The binder, a nanobody, covered a surface of coenzyme PQQ synthesis protein D (PqqD) from Actinomycetes where short strands, rich in aromatic and aliphatic side chains, lay beside a helix bearing charged residues. All structures and outcomes described here were computed, and none was measured at the bench.

Target sequence: MPDLARLDPAFPPVRPSRHVRATVTDDGAMLLDLRGRGRWYALPASGARWWRHLAAGATADQAAEAVAAHYRIDPTRVRADIQAMVADLLSRGLLEIVGRKRRRWWPW

Starting nanobody: QVQLQESGGGLVQPGGSLRLSCAASGFKLSDYWMSWVRQAPGEGREWVSSILGGGGTTWYADSVKGRFTIARDNVKNTLYLLMDSLKSDDTAVYYCAKWDSSGLLYEVGYWGQGTQVTVSS

The two are predicted to dock like this:
Amino acid sequence: MPDLARLDPAFPPVRPSRHVRATVTDDGAMLLDLRGRGRWYALPASGARWWRHLAAGATADQAAEAVAAHYRIDPTRVRADIQAMVADLLSRGLLEIVGRKRRRWWPW
Amino acid sequence: QVQLQESGGGLVQPGGSLRLSCAASGFKLSDYWMSWVRQAPGEGREWVSSILGGGGTTWYADSVKGRFTIARDNVKNTLYLLMDSLKSDDTAVYYCAKWDSSGLLYEVGYWGQGTQVTVSS
Repeated sequence: MPDLARLDPAFPPVRPSRHVRATVTDDGAMLLDLRGRGRWYALPASGARWWRHLAAGATADQAAEAVAAHYRIDPTRVRADIQAMVADLLSRGLLEIVGRKRRRWWPW
Repeated sequence: QVQLQESGGGLVQPGGSLRLSCAASGFKLSDYWMSWVRQAPGEGREWVSSILGGGGTTWYADSVKGRFTIARDNVKNTLYLLMDSLKSDDTAVYYCAKWDSSGLLYEVGYWGQGTQVTVSS
């Protein structure tokens, strides 16, 4: 097995931030950040499906595989796209790292 | 310059109907994700409905599903919210919103001024 050289999972362990109110449908997700001014974010259908799995307790990688299976695309491609999305969501405080205190001040 | 102007609100009895309009200028409405969002007195904003650009897929909050219909008229460049079976809980200011991309997500780029809907008991 060549998996010894793999850097899996490609994501830190993450979960939806407790300060996010999400409304998730098959066609997209609406994310309301309850901190500060109450900013709204949205995810397209694929991101919404990913978020639903994550919110239900899946790891980021398991959620990516579920999305790839649903759309019948190569999981490797989905995983790469999701890695970039996780980084963006973390930088906005919409995800948090499991078992780590969220930083007190995030640049907005 | 992008502008969104809502109209069609008013006072209505429970069980009544209203049609809200959002006239858009400065962009092609059909190219963008558009939403209706409402805010009741003393409450935070609540998402109501969205219509996606291109194919126009629609989706709704559970609280309005089956009663409200989002639609657009690409010739008039106008977004609609058709509201049926109105309840007192639907009393709110209704805003239309235009979404713009922001990194790998979407954020609201423009809000309308809002139109008041009041459902009197």

Numbering ran sequentially along each chain, and residues belong to the binder unless marked as the target's. Initially, framework residues R45, W47 and W111 gathered around target W40, W33 and W59 rested on the strands, and CDR3 reached across to the helix.

Step 1 introduced L52Y and V108Y, and predicted affinity fell far below that of the starting design. L52 in CDR2 had only grazed target D27, and V108 in CDR3 target W40. The variant could not be placed reliably, perhaps because one or both sites lacked room for a ring.

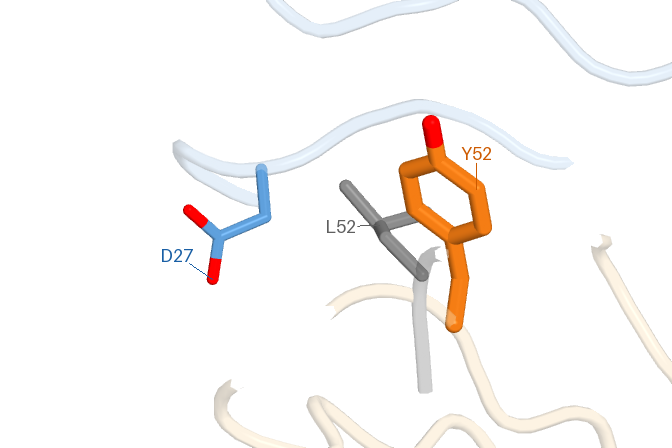
L52Y beside target D27, with the old side chain in gray, the new one in orange and the target in blue. Throughout, dashed lines are the polar contacts of just the one model drawn; the discussion ignores those that don't recur across predictions.

Given W59I and S102G in step 2, the binder was expected to bind far worse. W59 in CDR2 had spread over target T25 and D27 through M30, while S102 in CDR3 hydrogen-bonded to target R92. No dependable pose remained; losing the broad ring or loosening the loop could have been responsible.

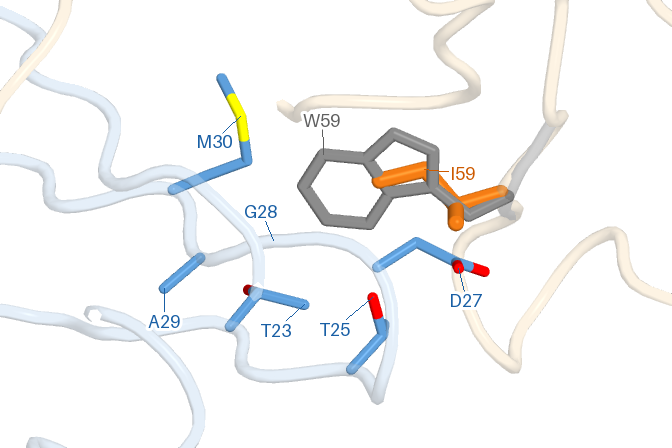
W59I, laid onto the earlier design's pose, with target T23, T25 and D27 through M30.

When the binder carried L52A, G56R and W99G in step 3, its modelled affinity dropped steeply. G56 had made no lasting contact, but W99 in CDR3 had pressed against target M30, W40, Y41 and A42. Glycine plausibly hollowed out this central patch, although the uncertain pose prevented assigning blame.

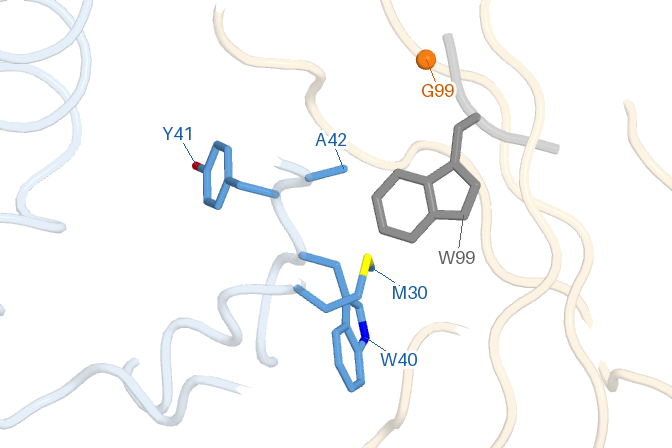
W99G with target M30, W40, Y41 and A42.

The step 4 variant, L52Y with S102D and L105Y, was predicted to bind much worse. L105 in CDR3 had nestled among target Y41, L43, L89 and R92, between strand and helix. Tyrosine may have been too bulky there, but no reliable pose emerged to show it.

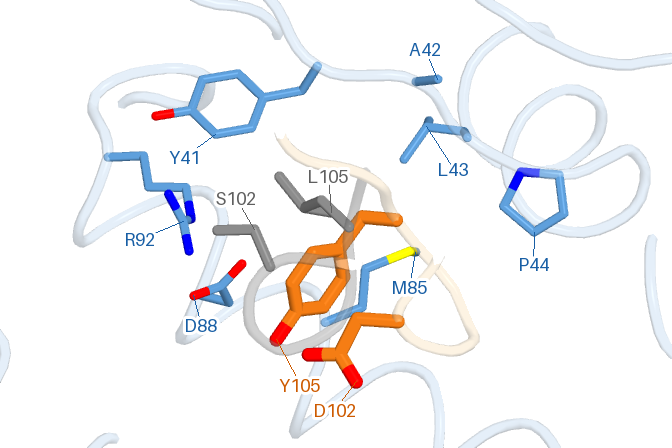
L105Y and S102D near target Y41, L43, M85, D88 and R92.

Versus the starting design, the T57K and W99F variant of step 5 was predicted to be much the stronger binder. K57 in CDR2 added a salt bridge to target D27, and F99 kept the tryptophan's partners with a smaller ring. V108 now lay against target W40 and paired with its backbone, and W47 reached target T25. Either substitution could have improved the fit, and both were carried forward in the current lead.

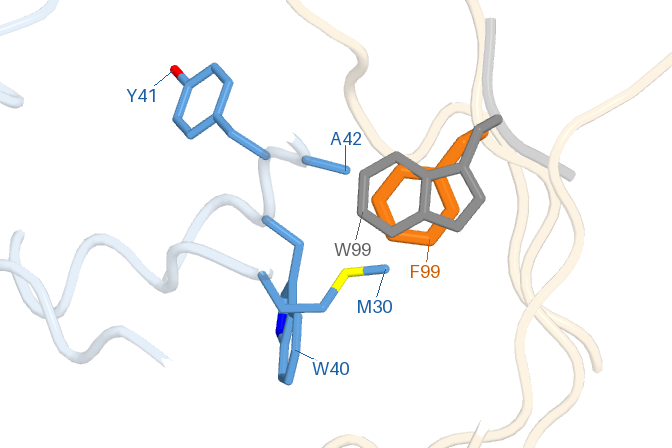
W99F with target M30, W40, Y41 and A42.

Step 6 combined K57T with S102R and left predicted affinity about level with the current lead, which was retained. The salt bridge to target D27 disappeared, as did hydrogen bonds from S102 to target R92 and from the L104 backbone to target D88. These polar links therefore seemed dispensable here.

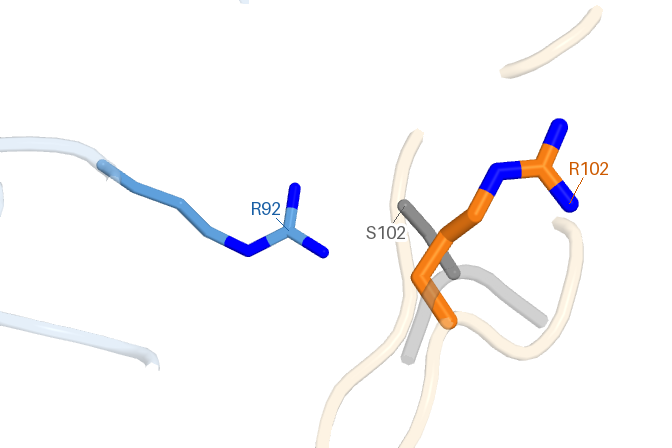
S102R beside target R92.

With G103W, L104N and L105I in step 7, the binder was expected to bind far worse. W103 found no stable partner, N104 lay against target M85 instead of A84, and S102 lost its hydrogen bonds to target R92. I105 exchanged target R92 for M85 and D88. The reshaped CDR3 may have suited the helix poorly despite these new contacts.

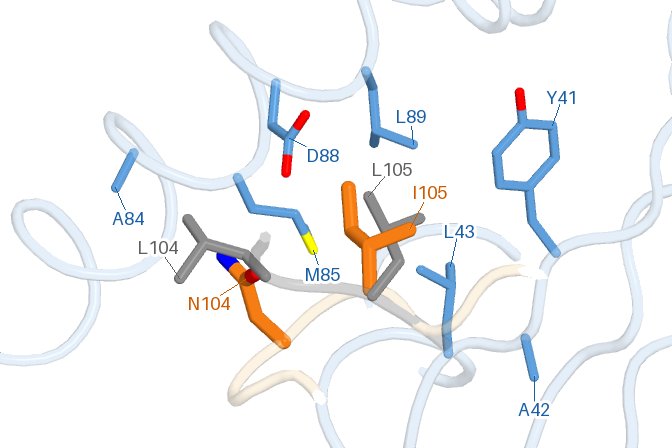
L105I and L104N with target Y41, L43, A84, M85, D88 and L89.

Once W33F and Y106S were introduced in step 8, computed affinity fell sharply. W33 in CDR1 had covered target M30 and A42 through P44, and Y106 in CDR3 had also leaned on target A42 and P44. Shrinking both together possibly left this patch undersupported, though the variant's placement was uncertain.

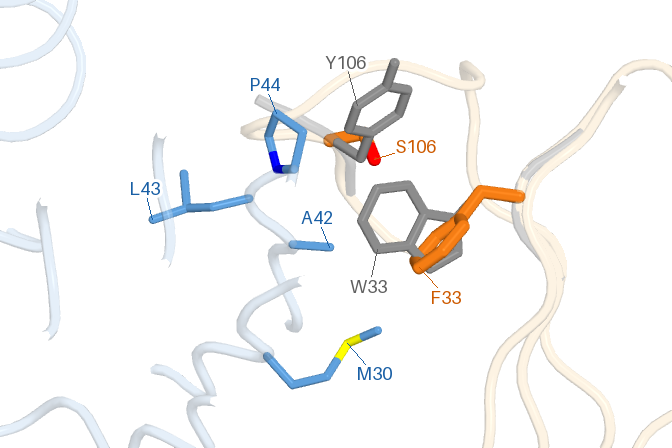
W33F and Y106S, laid onto the earlier design's pose, with target M30, A42, L43 and P44.

For G55T, S102R and Y106S in step 9, the prediction was much weaker binding. G55 in CDR2 had had no consistent partner, whereas the other substitutions removed a hydroxyl near target R92 and a ring over target P44. Without a trustworthy pose, the cause remained open.

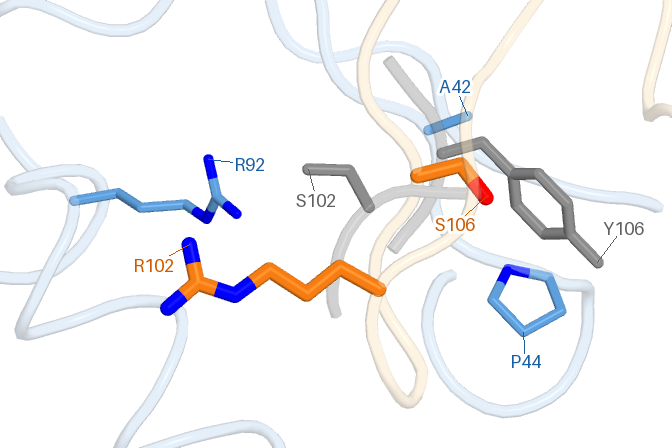
Y106S and S102R with target A42, P44 and R92.

Against the current lead, the W59Y and F99V variant of step 10 was modelled as a far weaker binder. Both original rings had touched target M30, with W59 extending toward target D27 and F99 toward target W40. Smaller replacements may have covered the strands too thinly, and no clear pose was obtained.

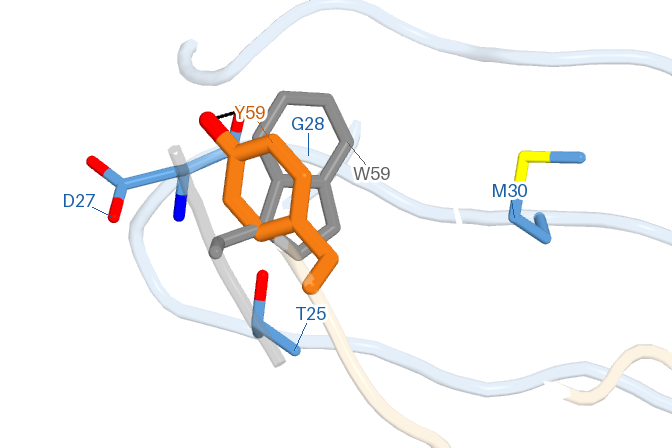
W59Y with target T25, D27, G28 and M30.

Step 11 paired W33Y with E107Q and lowered predicted affinity. Y33 kept target M30 and A42 but released L43 and P44. In CDR3, Q107 stayed against target Y41 but traded a salt bridge with target R39 for a hydrogen bond to target R92. A neutral amide probably suited these arginines less well than a carboxylate, although neither substitution was isolated.

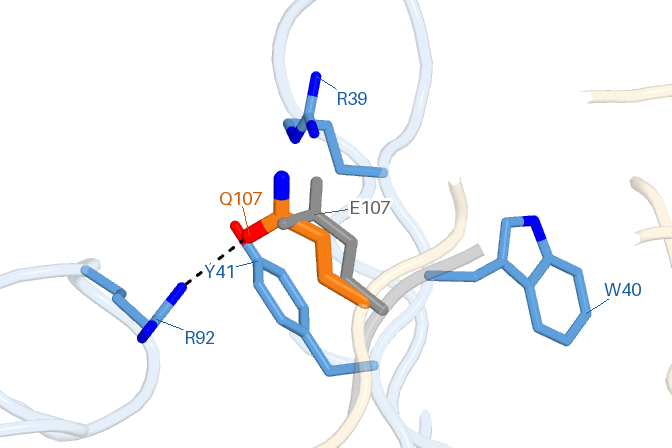
E107Q with target R39, W40, Y41 and R92.

Given S102D and Y106L in step 12, the binder was expected to bind far worse. D102 formed a salt bridge with target R92, and L106 kept the backbone hydrogen bond to target A42 while losing target P44. L104 also lost its bond to target D88. These modest changes did not readily explain so large a decline.

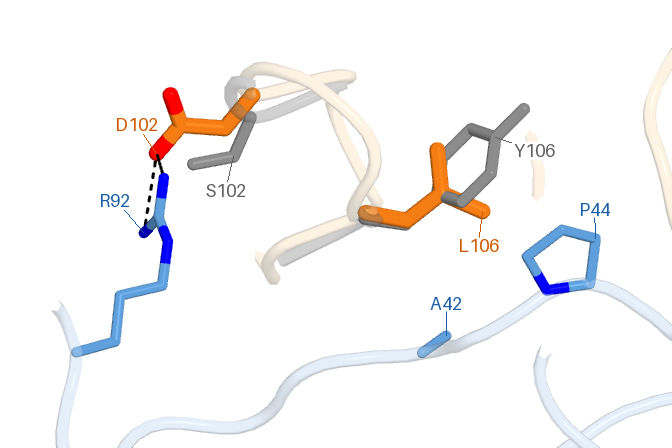
Y106L and S102D with target A42, P44 and R92.

When the binder carried F99L, Y106S and V108P in step 13, its predicted affinity plunged. Two rings that had touched target A42 were removed, and proline, lacking an amide hydrogen, could not donate a backbone hydrogen bond to target W40. The pose was unresolved, leaving their separate effects unknown.

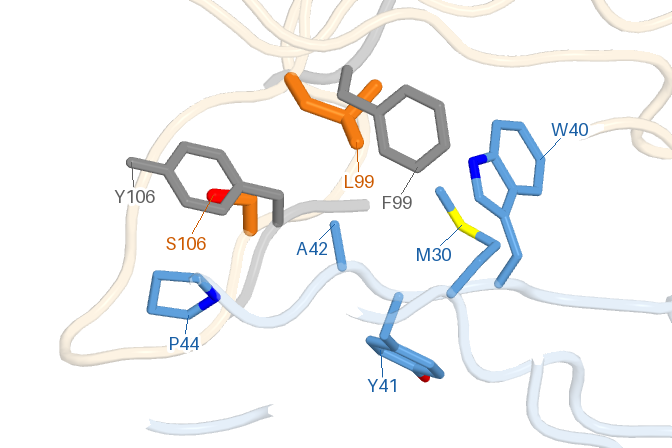
Y106S and F99L with target M30, W40, Y41, A42 and P44.

The step 14 variant, W33F with S102R and V108P, was predicted to bind worse. F33 no longer reached target L43 or P44, and R102 made no sustained contact. P108 still rested on target W40, but without valine's backbone hydrogen bond. Several losses may have outweighed new contacts with target M30 and D81.

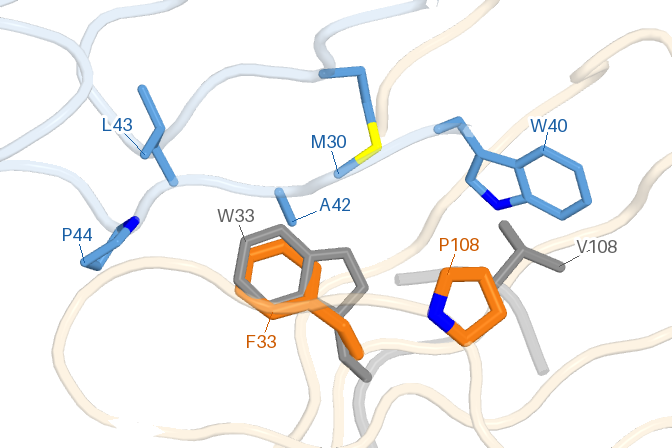
W33F and V108P with target M30, W40, A42, L43 and P44.

Versus the current lead, the K57T, Y106S and V108P variant of step 15 was predicted to be the stronger binder. The pose shifted: S35 in CDR1 now touched and hydrogen-bonded to target W40, and W47 reached target L32, while R45 left target W40 and W33 left target L43 and P44. T57 hydrogen-bonded to target D27, S106 kept only the backbone bond to target A42, and P108 kept only the packing against target W40. The new seating apparently repaid the losses, and all three substitutions entered the current lead.

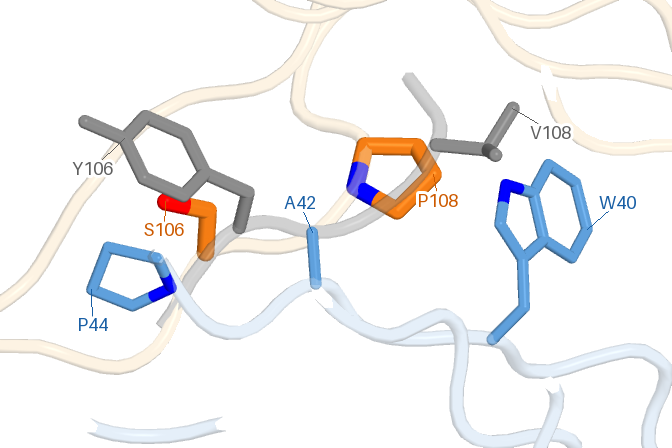
Y106S and V108P with target W40, A42 and P44.

Step 16 added G55T and F99L and raised predicted affinity. T55 merely brushed target D27, and L99 retained only target W40 among the phenylalanine's partners. However, A97 joined the packing around that tryptophan, W33 regained target L43 as L105 lost it, and W59 hydrogen-bonded to the backbone of target G28. The smaller leucine may have let its neighbours settle closer in this pose. Both substitutions were kept.

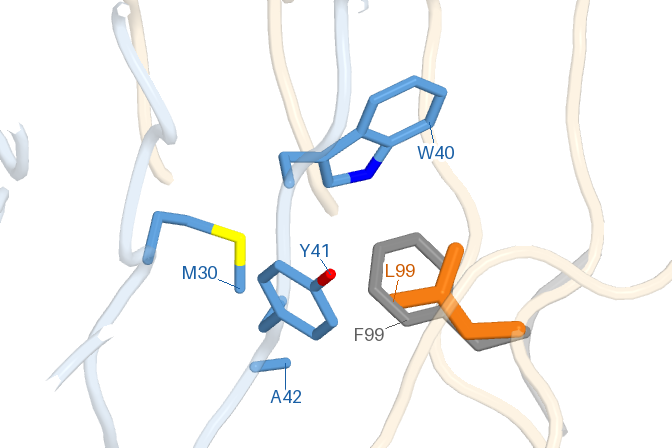
F99L with target M30, W40, Y41 and A42.

With W33Y and S106Q in step 17, the binder was expected to bind worse. Y33 lost target L43, as in step 11, and Q106 added nothing to the backbone bond with target A42. L104 moved from target P44 and D81 to A84. Restored hydrogen bonds between S102 and target R92 apparently did not compensate.

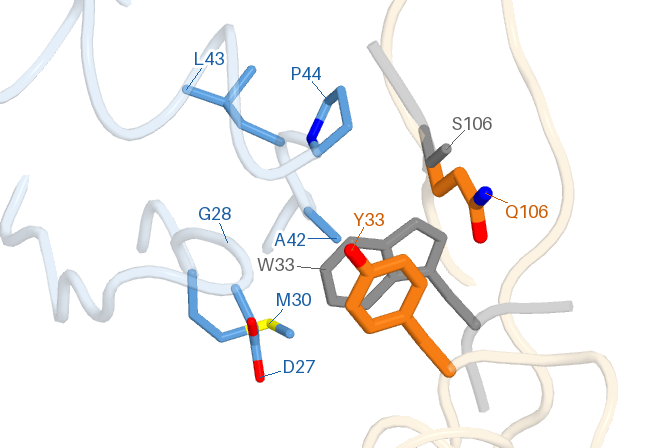
W33Y and S106Q with target D27, G28, M30, A42, L43 and P44.

Once L105V and S106T were introduced in step 18, computed affinity fell steeply. V105 kept the leucine's partners and added target D88, T106 gained packing against target A42, and W33 lost target L43. The contacts explained little, though adjacent β-branched residues might have strained the loop.

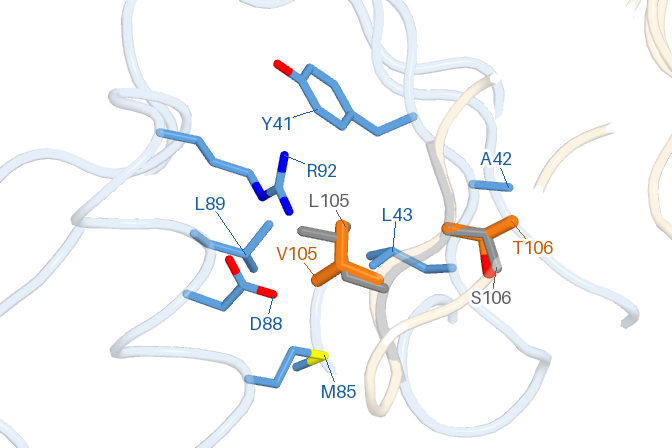
L105V and S106T with target Y41, A42, L43, D88, L89 and R92.

For L29F and W33F in step 19, the prediction was essentially unchanged binding. Position 29 in CDR1 had no regular target contact with either side chain, and F33 covered target M30, A42 and L43 as tryptophan had. S106 gained packing against target A42, while W59 lost target D27 and its hydrogen bond to target G28. Neither substitution was adopted.

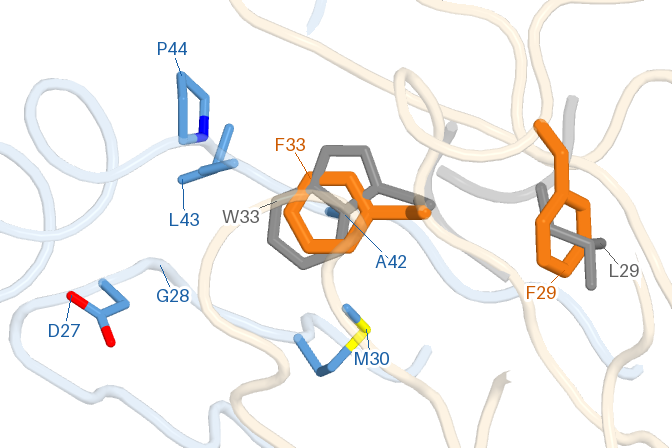
W33F and L29F with target D27, G28, M30, A42, L43 and P44.

The best design was that of step 16, which differed from the start by G55T, W99L, Y106S and V108P. It was predicted to bind far better than the starting nanobody, through a confidently modelled interface.

Final sequence: QVQLQESGGGLVQPGGSLRLSCAASGFKLSDYWMSWVRQAPGEGREWVSSILGGTGTTWYADSVKGRFTIARDNVKNTLYLLMDSLKSDDTAVYYCAKLDSSGLLSEPGYWGQGTQVTVSS

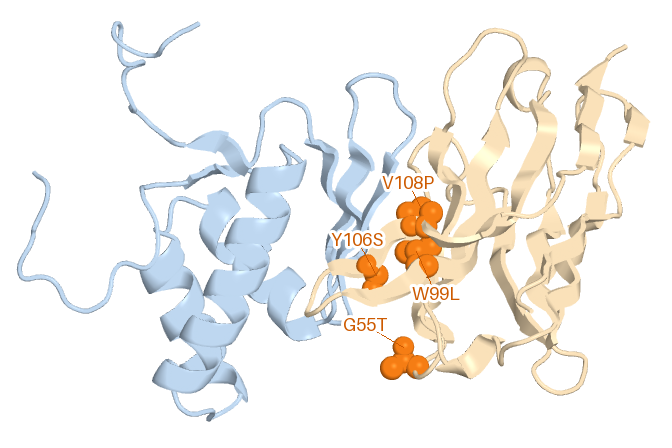
The final complex, with the target in pale blue, the binder in pale orange and side chains that differed from the start as orange spheres.

Overall, the predictions favored a largely hydrophobic enclosure for target W40, built from V37, W47, A97, L99, P108 and W111, with a hydrogen bond from S35. Position 99 suited a sizeable nonpolar residue, whereas glycine and valine appeared only in much poorer variants. Across the strands, they favored tryptophan at 59, a polar partner for target D27 at 57, and tryptophan at 33, where phenylalanine was tolerated in the final background. Toward the helix, they favored leucine at 105 against target Y41 and L89, and glutamate at 107 between target R39 and R92. Position 106 needed little beyond its backbone pairing with target A42 in the final pose.

Tyrosine at 33 and replacements of W59, L105 or E107 were best avoided, although each was tested only alongside other substitutions. Context also mattered: L99, S106 and P108 fared very poorly with G55 and K57, yet belonged to the best predicted binder when both of those CDR2 positions held threonine.